The target was a Tox-REase-9 domain-containing protein from Actinomycetes.

Target sequence: MSYKNALGAGCDFEVTLPSGLRPDAVDWKNRVVRELKSDAKSSQATGRRQLKQYVAELEEMTGQSWTGHLDTYKRFG

Starting nanobody, numbered sequentially along the chain: QVQLQESGGGLVQAGGSLRLSCAASGHITGISHLGWFRQAPGKEREFVGAIIWIGPITSYADSVKDRFTISRDNAKNTVYLEMNNLKPEDTAVYYCAALKGPSRLRSSAEGYDYWGQGTQVTVSS

Folding the sequences together gives this model.
Amino acid sequence: MSYKNALGAGCDFEVTLPSGLRPDAVDWKNRVVRELKSDAKSSQATGRRQLKQYVAELEEMTGQSWTGHLDTYKRFG
Amino acid sequence: QVQLQESGGGLVQAGGSLRLSCAASGHITGISHLGWFRQAPGKEREFVGAIIWIGPITSYADSVKDRFTISRDNAKNTVYLEMNNLKPEDTAVYYCAALKGPSRLRSSAEGYDYWGQGTQVTVSS
């Protein structure tokens, strides 16, 4: 099942932020930005760092609070 | 390098409605906000409202809140200003303007980098 199908119609998957950063999904209604990484520890650490950047930019642009959410998939299946 | 083109202005009676369009072209990568401003004769340009270019989040001046709506059509790189319940004091030249870069919303004209040529809206009593 694809990430788009799992999250449903509420997310925007084609967003490039003005800085050039590219979150995997943005939920404008709930103010959640999402990144998809494998469950590897280094990938998750990278994802958390990316989400902090996305949240900072979205909060600056919108003047509203945002939440970063890391989604993971299992390597090997 | 961003070109902005307003359209849709005209003469309308008080209480009426009008929809303005702002089409963006050129190097539109990195636009963060598109704002609407208006200028009546002898006055400074005043903020009307803005939308985040990449999403649906809007902000409005108090004087037009509840009467005006900003929306976008990503496929056409176009932002709309729907004006309802128009009043004679809404008479002005309306401009769209664009702000580039990761930046907070600006409600003063000095913060915007790119401007359209303007479209006249005249509201008769």

All structures and binding effects described here were predicted by computer, and none is an experimental result.

The first candidate paired I54V in CDR2 with S103K in CDR3. The binder's Ile54 had rested against the target's Leu17, Trp28 and Met61, while Ser103 only grazed target Glu60 and Met61. The modelled interaction got stronger, and this design became the incumbent. Val54 packed on target Val15 and Trp28, and Lys103 stayed peripheral. The shorter branched side chain may have suited this hydrophobic patch, though neither mutation was tested alone.

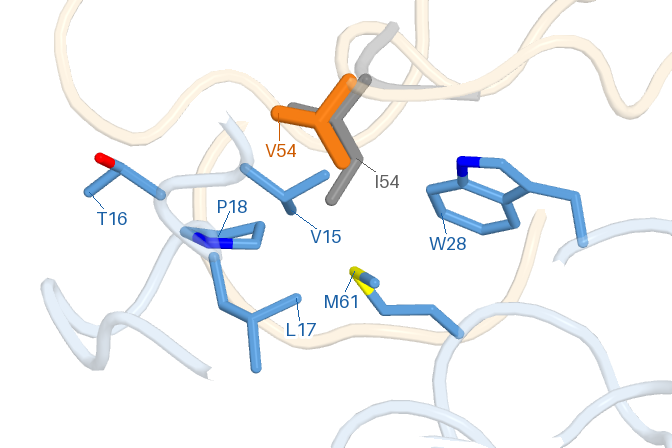
I54V beside target Val15, Leu17, Trp28 and Met61, with the old side chain gray, the new one orange and target residues blue. These views use one predicted model apiece and draw its polar contacts as dashes; the text follows the consensus of the predictions, so the two can differ.

Next came V54F, G55T and P102K. Val54 had packed on target Val15 and Trp28, Gly55 had brushed Trp28, and Pro102 had leaned on target Glu57. The trio was predicted to destabilize the complex severely. No reliable binding pose emerged, perhaps because the added bulk crowded CDR2.

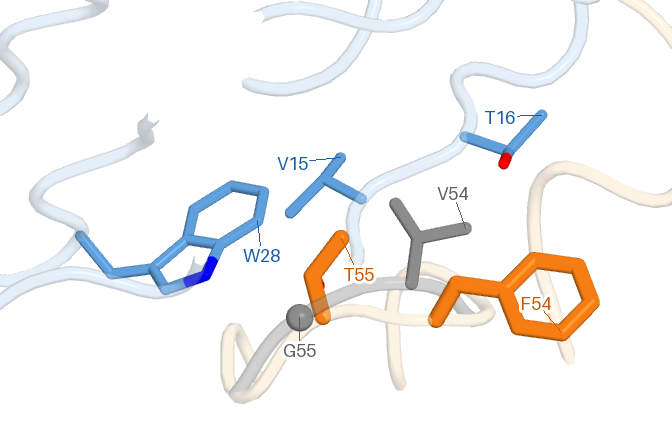
V54F and G55T near target Val15, Thr16 and Trp28.

G30T, P56S and L105Q replaced a proline lying against target Trp28, along with a glycine and a leucine that skimmed target Pro18 and Met61, respectively. The modelled interaction became much weaker. Ser56 made no lasting contact, and binder Ser32 came off Pro18. Losing the proline ring against the tryptophan was a plausible cause.

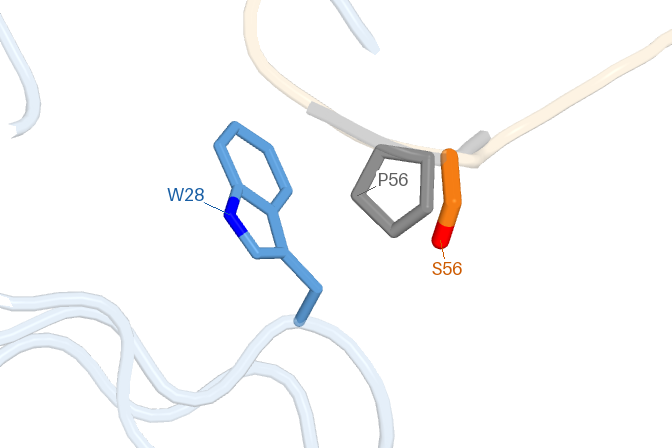
P56S beside target Trp28.

G30T returned with I31T, both at CDR1 positions on the fringe of target Pro18. Predicted stability was about the same, so the incumbent stayed. Both threonines remained marginal, while binder Ser32 shifted from Pro18 to target Met61 and binder Arg104 gained a backbone-to-backbone hydrogen bond with target Glu60. This edge seemed to tolerate small polar residues.

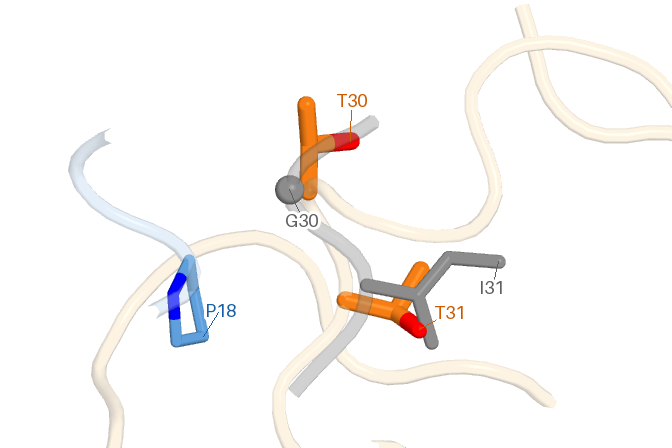
G30T and I31T near target Pro18.

I31E and G101F changed two residues that lay just within reach of target Pro18. The modelled interaction weakened sharply, leaving no dependable pose. A charge or a large ring may have been hard to accommodate beside that proline.

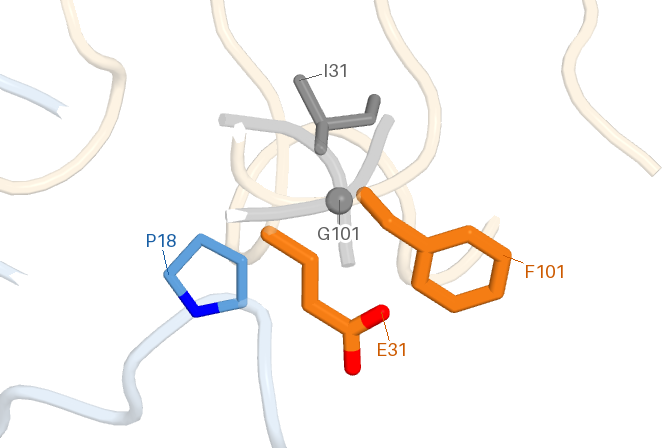
I31E and G101F near target Pro18, overlaid on the incumbent's pose.

Another candidate combined S32K, I52V and P102K, whose original residues packed on target Pro18, Thr62 and Glu57, respectively. A large destabilization was predicted. The binder had no convincing placement, and with contacts altered in every CDR, the cause could not be singled out.

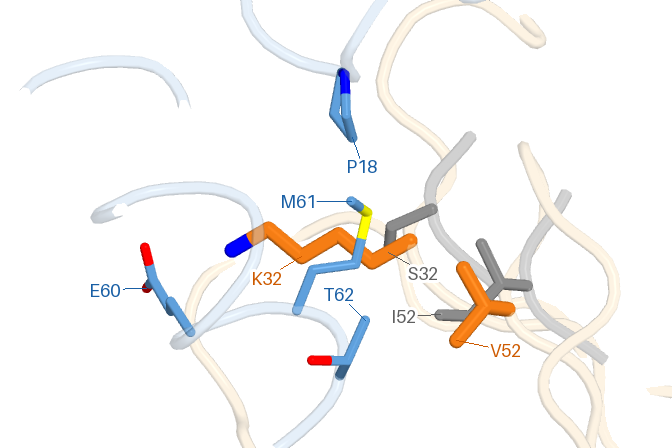
S32K and I52V with target Pro18, Glu60, Met61 and Thr62.

In CDR1, I31R and S32A replaced an isoleucine that grazed target Pro18 and a serine that packed on it. The modelled interaction was far weaker, and the pose became uncertain. Since threonine had been tolerated at 31, arginine's length or charge was a possible problem.

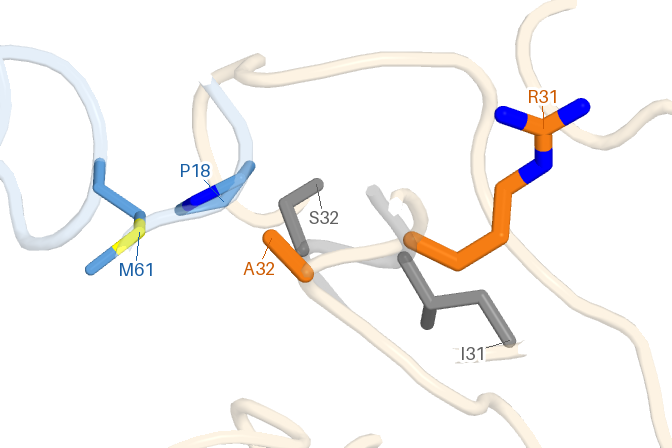
S32A and I31R near target Pro18 and Met61.

T29S and I52L followed. Thr29 had no steady partner, while Ile52 by then packed only on target Thr62. The pair was predicted to stabilize the complex and was carried forward. Ser29 stayed clear of the target, but Leu52 reached its Trp28 and Met61. Moving the side chain's branch point outward probably improved the hydrophobic fit.

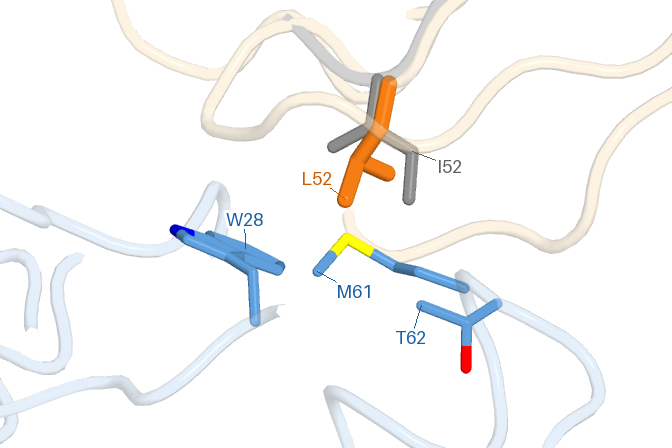
I52L among target Trp28, Met61 and Thr62.

L52N and L105M exchanged the leucine on target Trp28 and Met61 and another that only brushed Met61. The modelled interaction got much weaker. Asn52 scarcely reached target Met61 and Thr62, and Met105 remained peripheral. Binder Ile57 lost Trp28, although Val54 gained Met61. A polar amide was probably a poor substitute on this nonpolar surface.

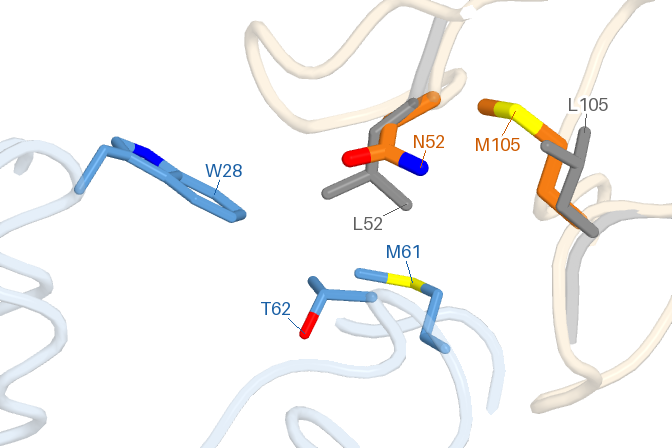
L52N and L105M with target Trp28, Met61 and Thr62.

V54L and G101F enlarged the valine on target Val15 and Trp28 and the glycine near target Pro18. Together they were predicted to destabilize the complex greatly. As in the earlier candidate with Phe101, no trustworthy pose was found, hinting at limited room there.

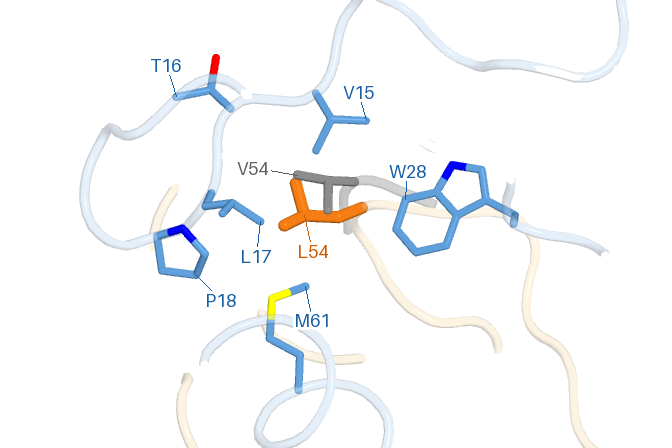
V54L near target Val15, Leu17, Trp28 and Met61.

The next set was I31W, G55L and P102N. Ile31 and Gly55 had lightly touched target Pro18 and Trp28, respectively, and Pro102 now packed on target Pro18 and Glu57. The modelled interaction weakened drastically, with no settled pose. Extra bulk or the loss of glycine and proline could have distorted the loops.

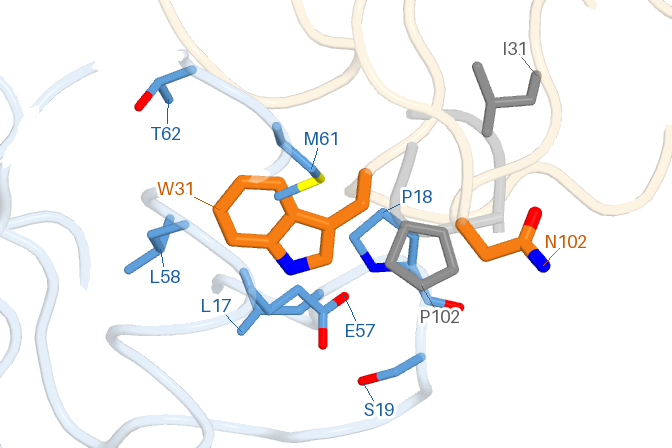
I31W and P102N near target Pro18, Glu57 and Met61, overlaid on the incumbent's pose.

S32D, V54A and P56I altered the serine now resting on target Met61, the valine on target Val15 and Trp28, and the proline on Trp28. The prediction was a far less stable complex without a credible pose. Alanine may have underfilled the patch, and aspartate brought negative charge toward an already acidic target helix.

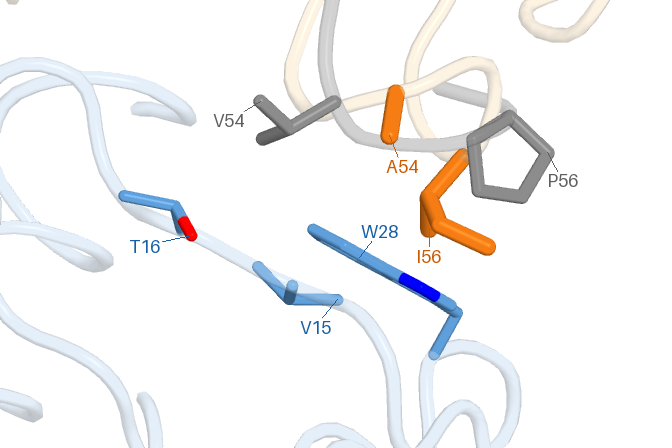
V54A and P56I near target Val15 and Trp28, overlaid on the incumbent's pose.

S32A, P56L and P102G changed the serine on target Met61 and the prolines on target Trp28 and on Pro18 and Glu57. Here the modelled interaction got far weaker. Ala32 kept its contact, but Leu56 had no steady partner and Gly102 only skimmed target Glu60. Binder His33 and Ile57 also lost their packing on target Met61 and Thr62, respectively. The prolines may have supplied loop rigidity as well as contact surface.

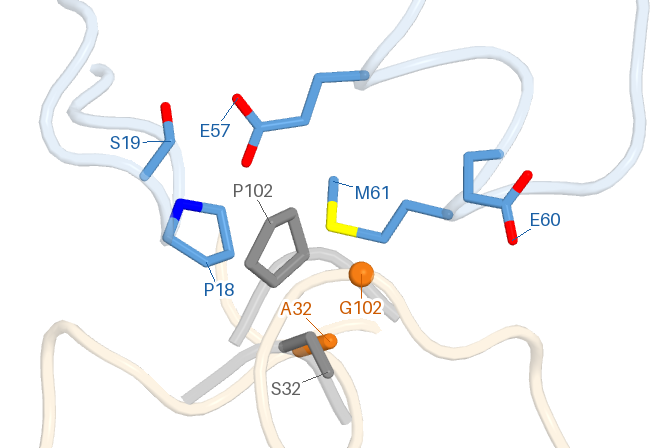
P102G and S32A with target Pro18, Glu57, Glu60 and Met61.

G30F and P102K replaced the glycine at the edge of target Pro18 and the proline spanning Pro18 and target Glu57. They were predicted to destabilize the complex. Phe30 made little contact despite its size, and Lys102 held Glu57 but lost Pro18, which may explain the decline.

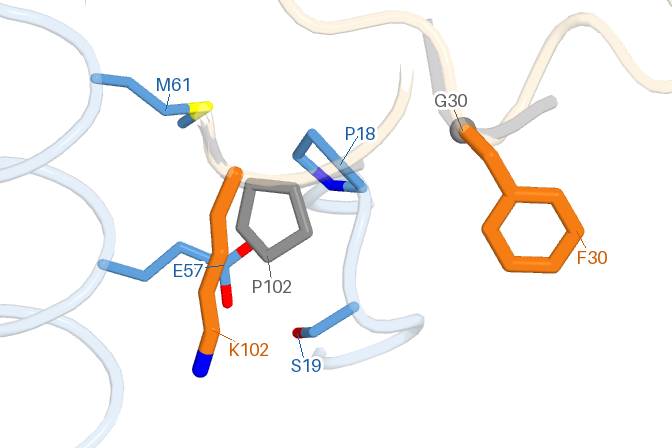
P102K and G30F near target Pro18, Glu57 and Met61.

L52W, G101N and R104L were tried together. Leu52 had packed on target Trp28 and Met61, Gly101 had grazed target Pro18, and Arg104 had brushed target Glu60 and Met61. The modelled interaction became much weaker, and the pose was unresolved. Tryptophan may have been too large, and leucine removed a positive charge near a glutamate.

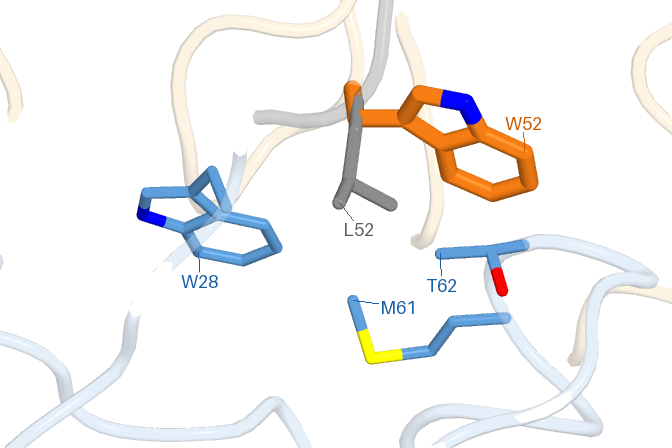
L52W beside target Trp28, Met61 and Thr62.

L52F and V54Y put aromatic rings in place of the leucine on target Trp28 and Met61 and the valine on target Val15 and Trp28. The predicted destabilization was large. Yet Phe52 kept its partners and added target Thr62, Tyr54 packed on target Pro18 and Trp28, and binder Pro102 gained Met61. Apart from the loss of Val15, the contacts offered little explanation.

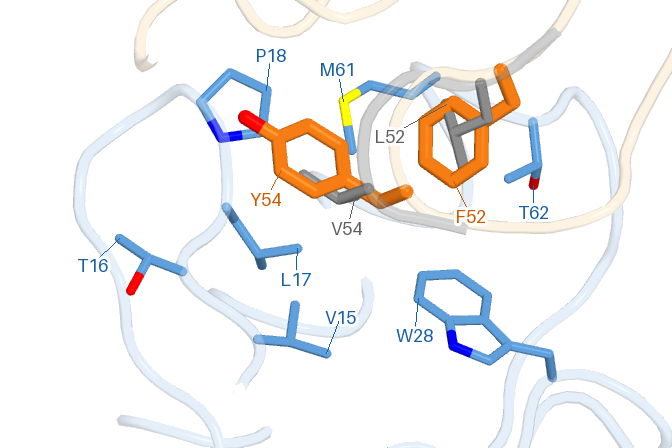
V54Y and L52F among target Val15, Pro18, Trp28, Met61 and Thr62.

I57V accompanied P102K in the next candidate. Binder Ile57 had bridged target Trp28 and Thr62, and Pro102 had bridged target Pro18 and Glu57. The modelled interaction got weaker. Val57 kept only Trp28, while Lys102 packed on target Glu57 and Glu60 without forming a salt bridge. Proximity to these acids apparently did not repay the lost packing.

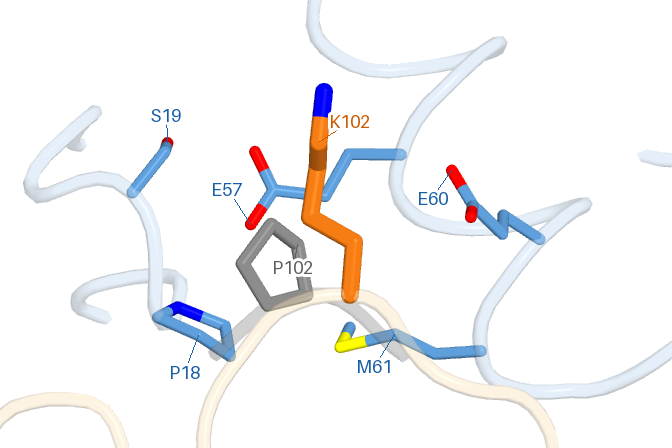
P102K with target Pro18, Glu57, Glu60 and Met61.

Then came I28T, H33Y and S107R. Binder Ile28 and Ser107 had no steady target contact, whereas His33 packed on target Met61 and hydrogen-bonded to its backbone. The combination was predicted to stabilize the complex and became the incumbent. Tyr33 kept the hydrogen bond without the packing, and binder Arg104 gained a hydrogen bond to the backbone of target Glu60. Thr28 and Arg107 stayed out of contact. Better polar anchoring may have helped, but no single mutation could be credited.

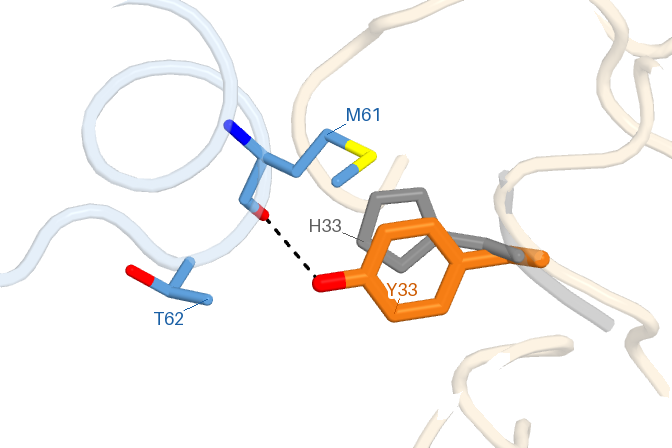
H33Y beside target Met61 and Thr62.

R106D and G111A changed two CDR3 residues with no lasting target contact. The modelled interaction was essentially unchanged, and the incumbent was retained. Neither new residue engaged the target, which probably explained why even a charge reversal mattered so little.

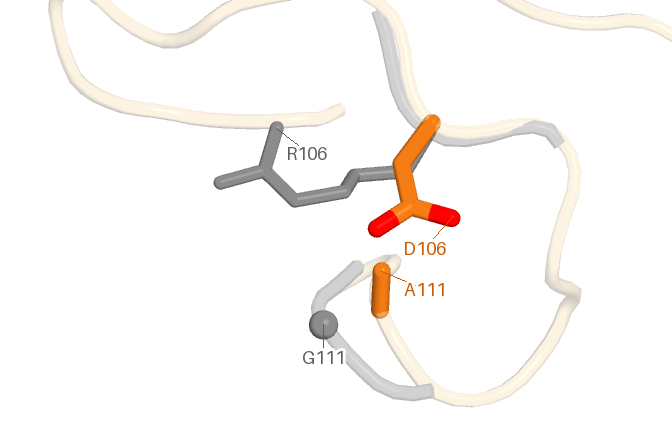
R106D and G111A, with no target residue close enough to draw.

The best design carried I28T, T29S, H33Y, I52L, I54V, S103K and S107R. It had a confidently modelled interface and was predicted to form a far more stable complex than the starting nanobody.

Final sequence: QVQLQESGGGLVQAGGSLRLSCAASGHTSGISYLGWFRQAPGKEREFVGAILWVGPITSYADSVKDRFTISRDNAKNTVYLEMNNLKPEDTAVYYCAALKGPKRLRRSAEGYDYWGQGTQVTVSS

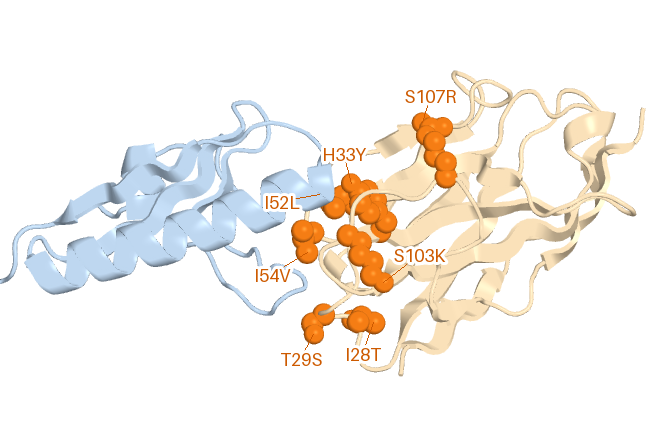
The final complex, with the target pale blue, the binder pale orange and side chains that differ from the start as orange spheres.

Overall, the predictions favored a binder that surrounded the target's Trp28 with modestly sized nonpolar side chains. Leu52, Val54, Pro56 and Ile57 of CDR2 all packed on that ring, with Val54 also reaching target Val15 and Ile57 reaching target Thr62. In CDR3, the rigid Pro102 spanned target Pro18 and Glu57. Polar anchors on the target's helix completed the interface: binder Tyr33 hydrogen-bonded to the backbone of Met61, and binder Arg104 made both a hydrogen bond to the backbone of Glu60 and a salt bridge with its side chain.

The predictions disfavored candidates with aromatics at binder positions 52 or 54, a polar residue at 52, or anything replacing the prolines at 56 and 102 or the glycines at 55 and 101. Charged or very bulky residues at 31 and 32 also fared poorly. Because every mutation came with others, these are patterns across combinations rather than verdicts on single residues.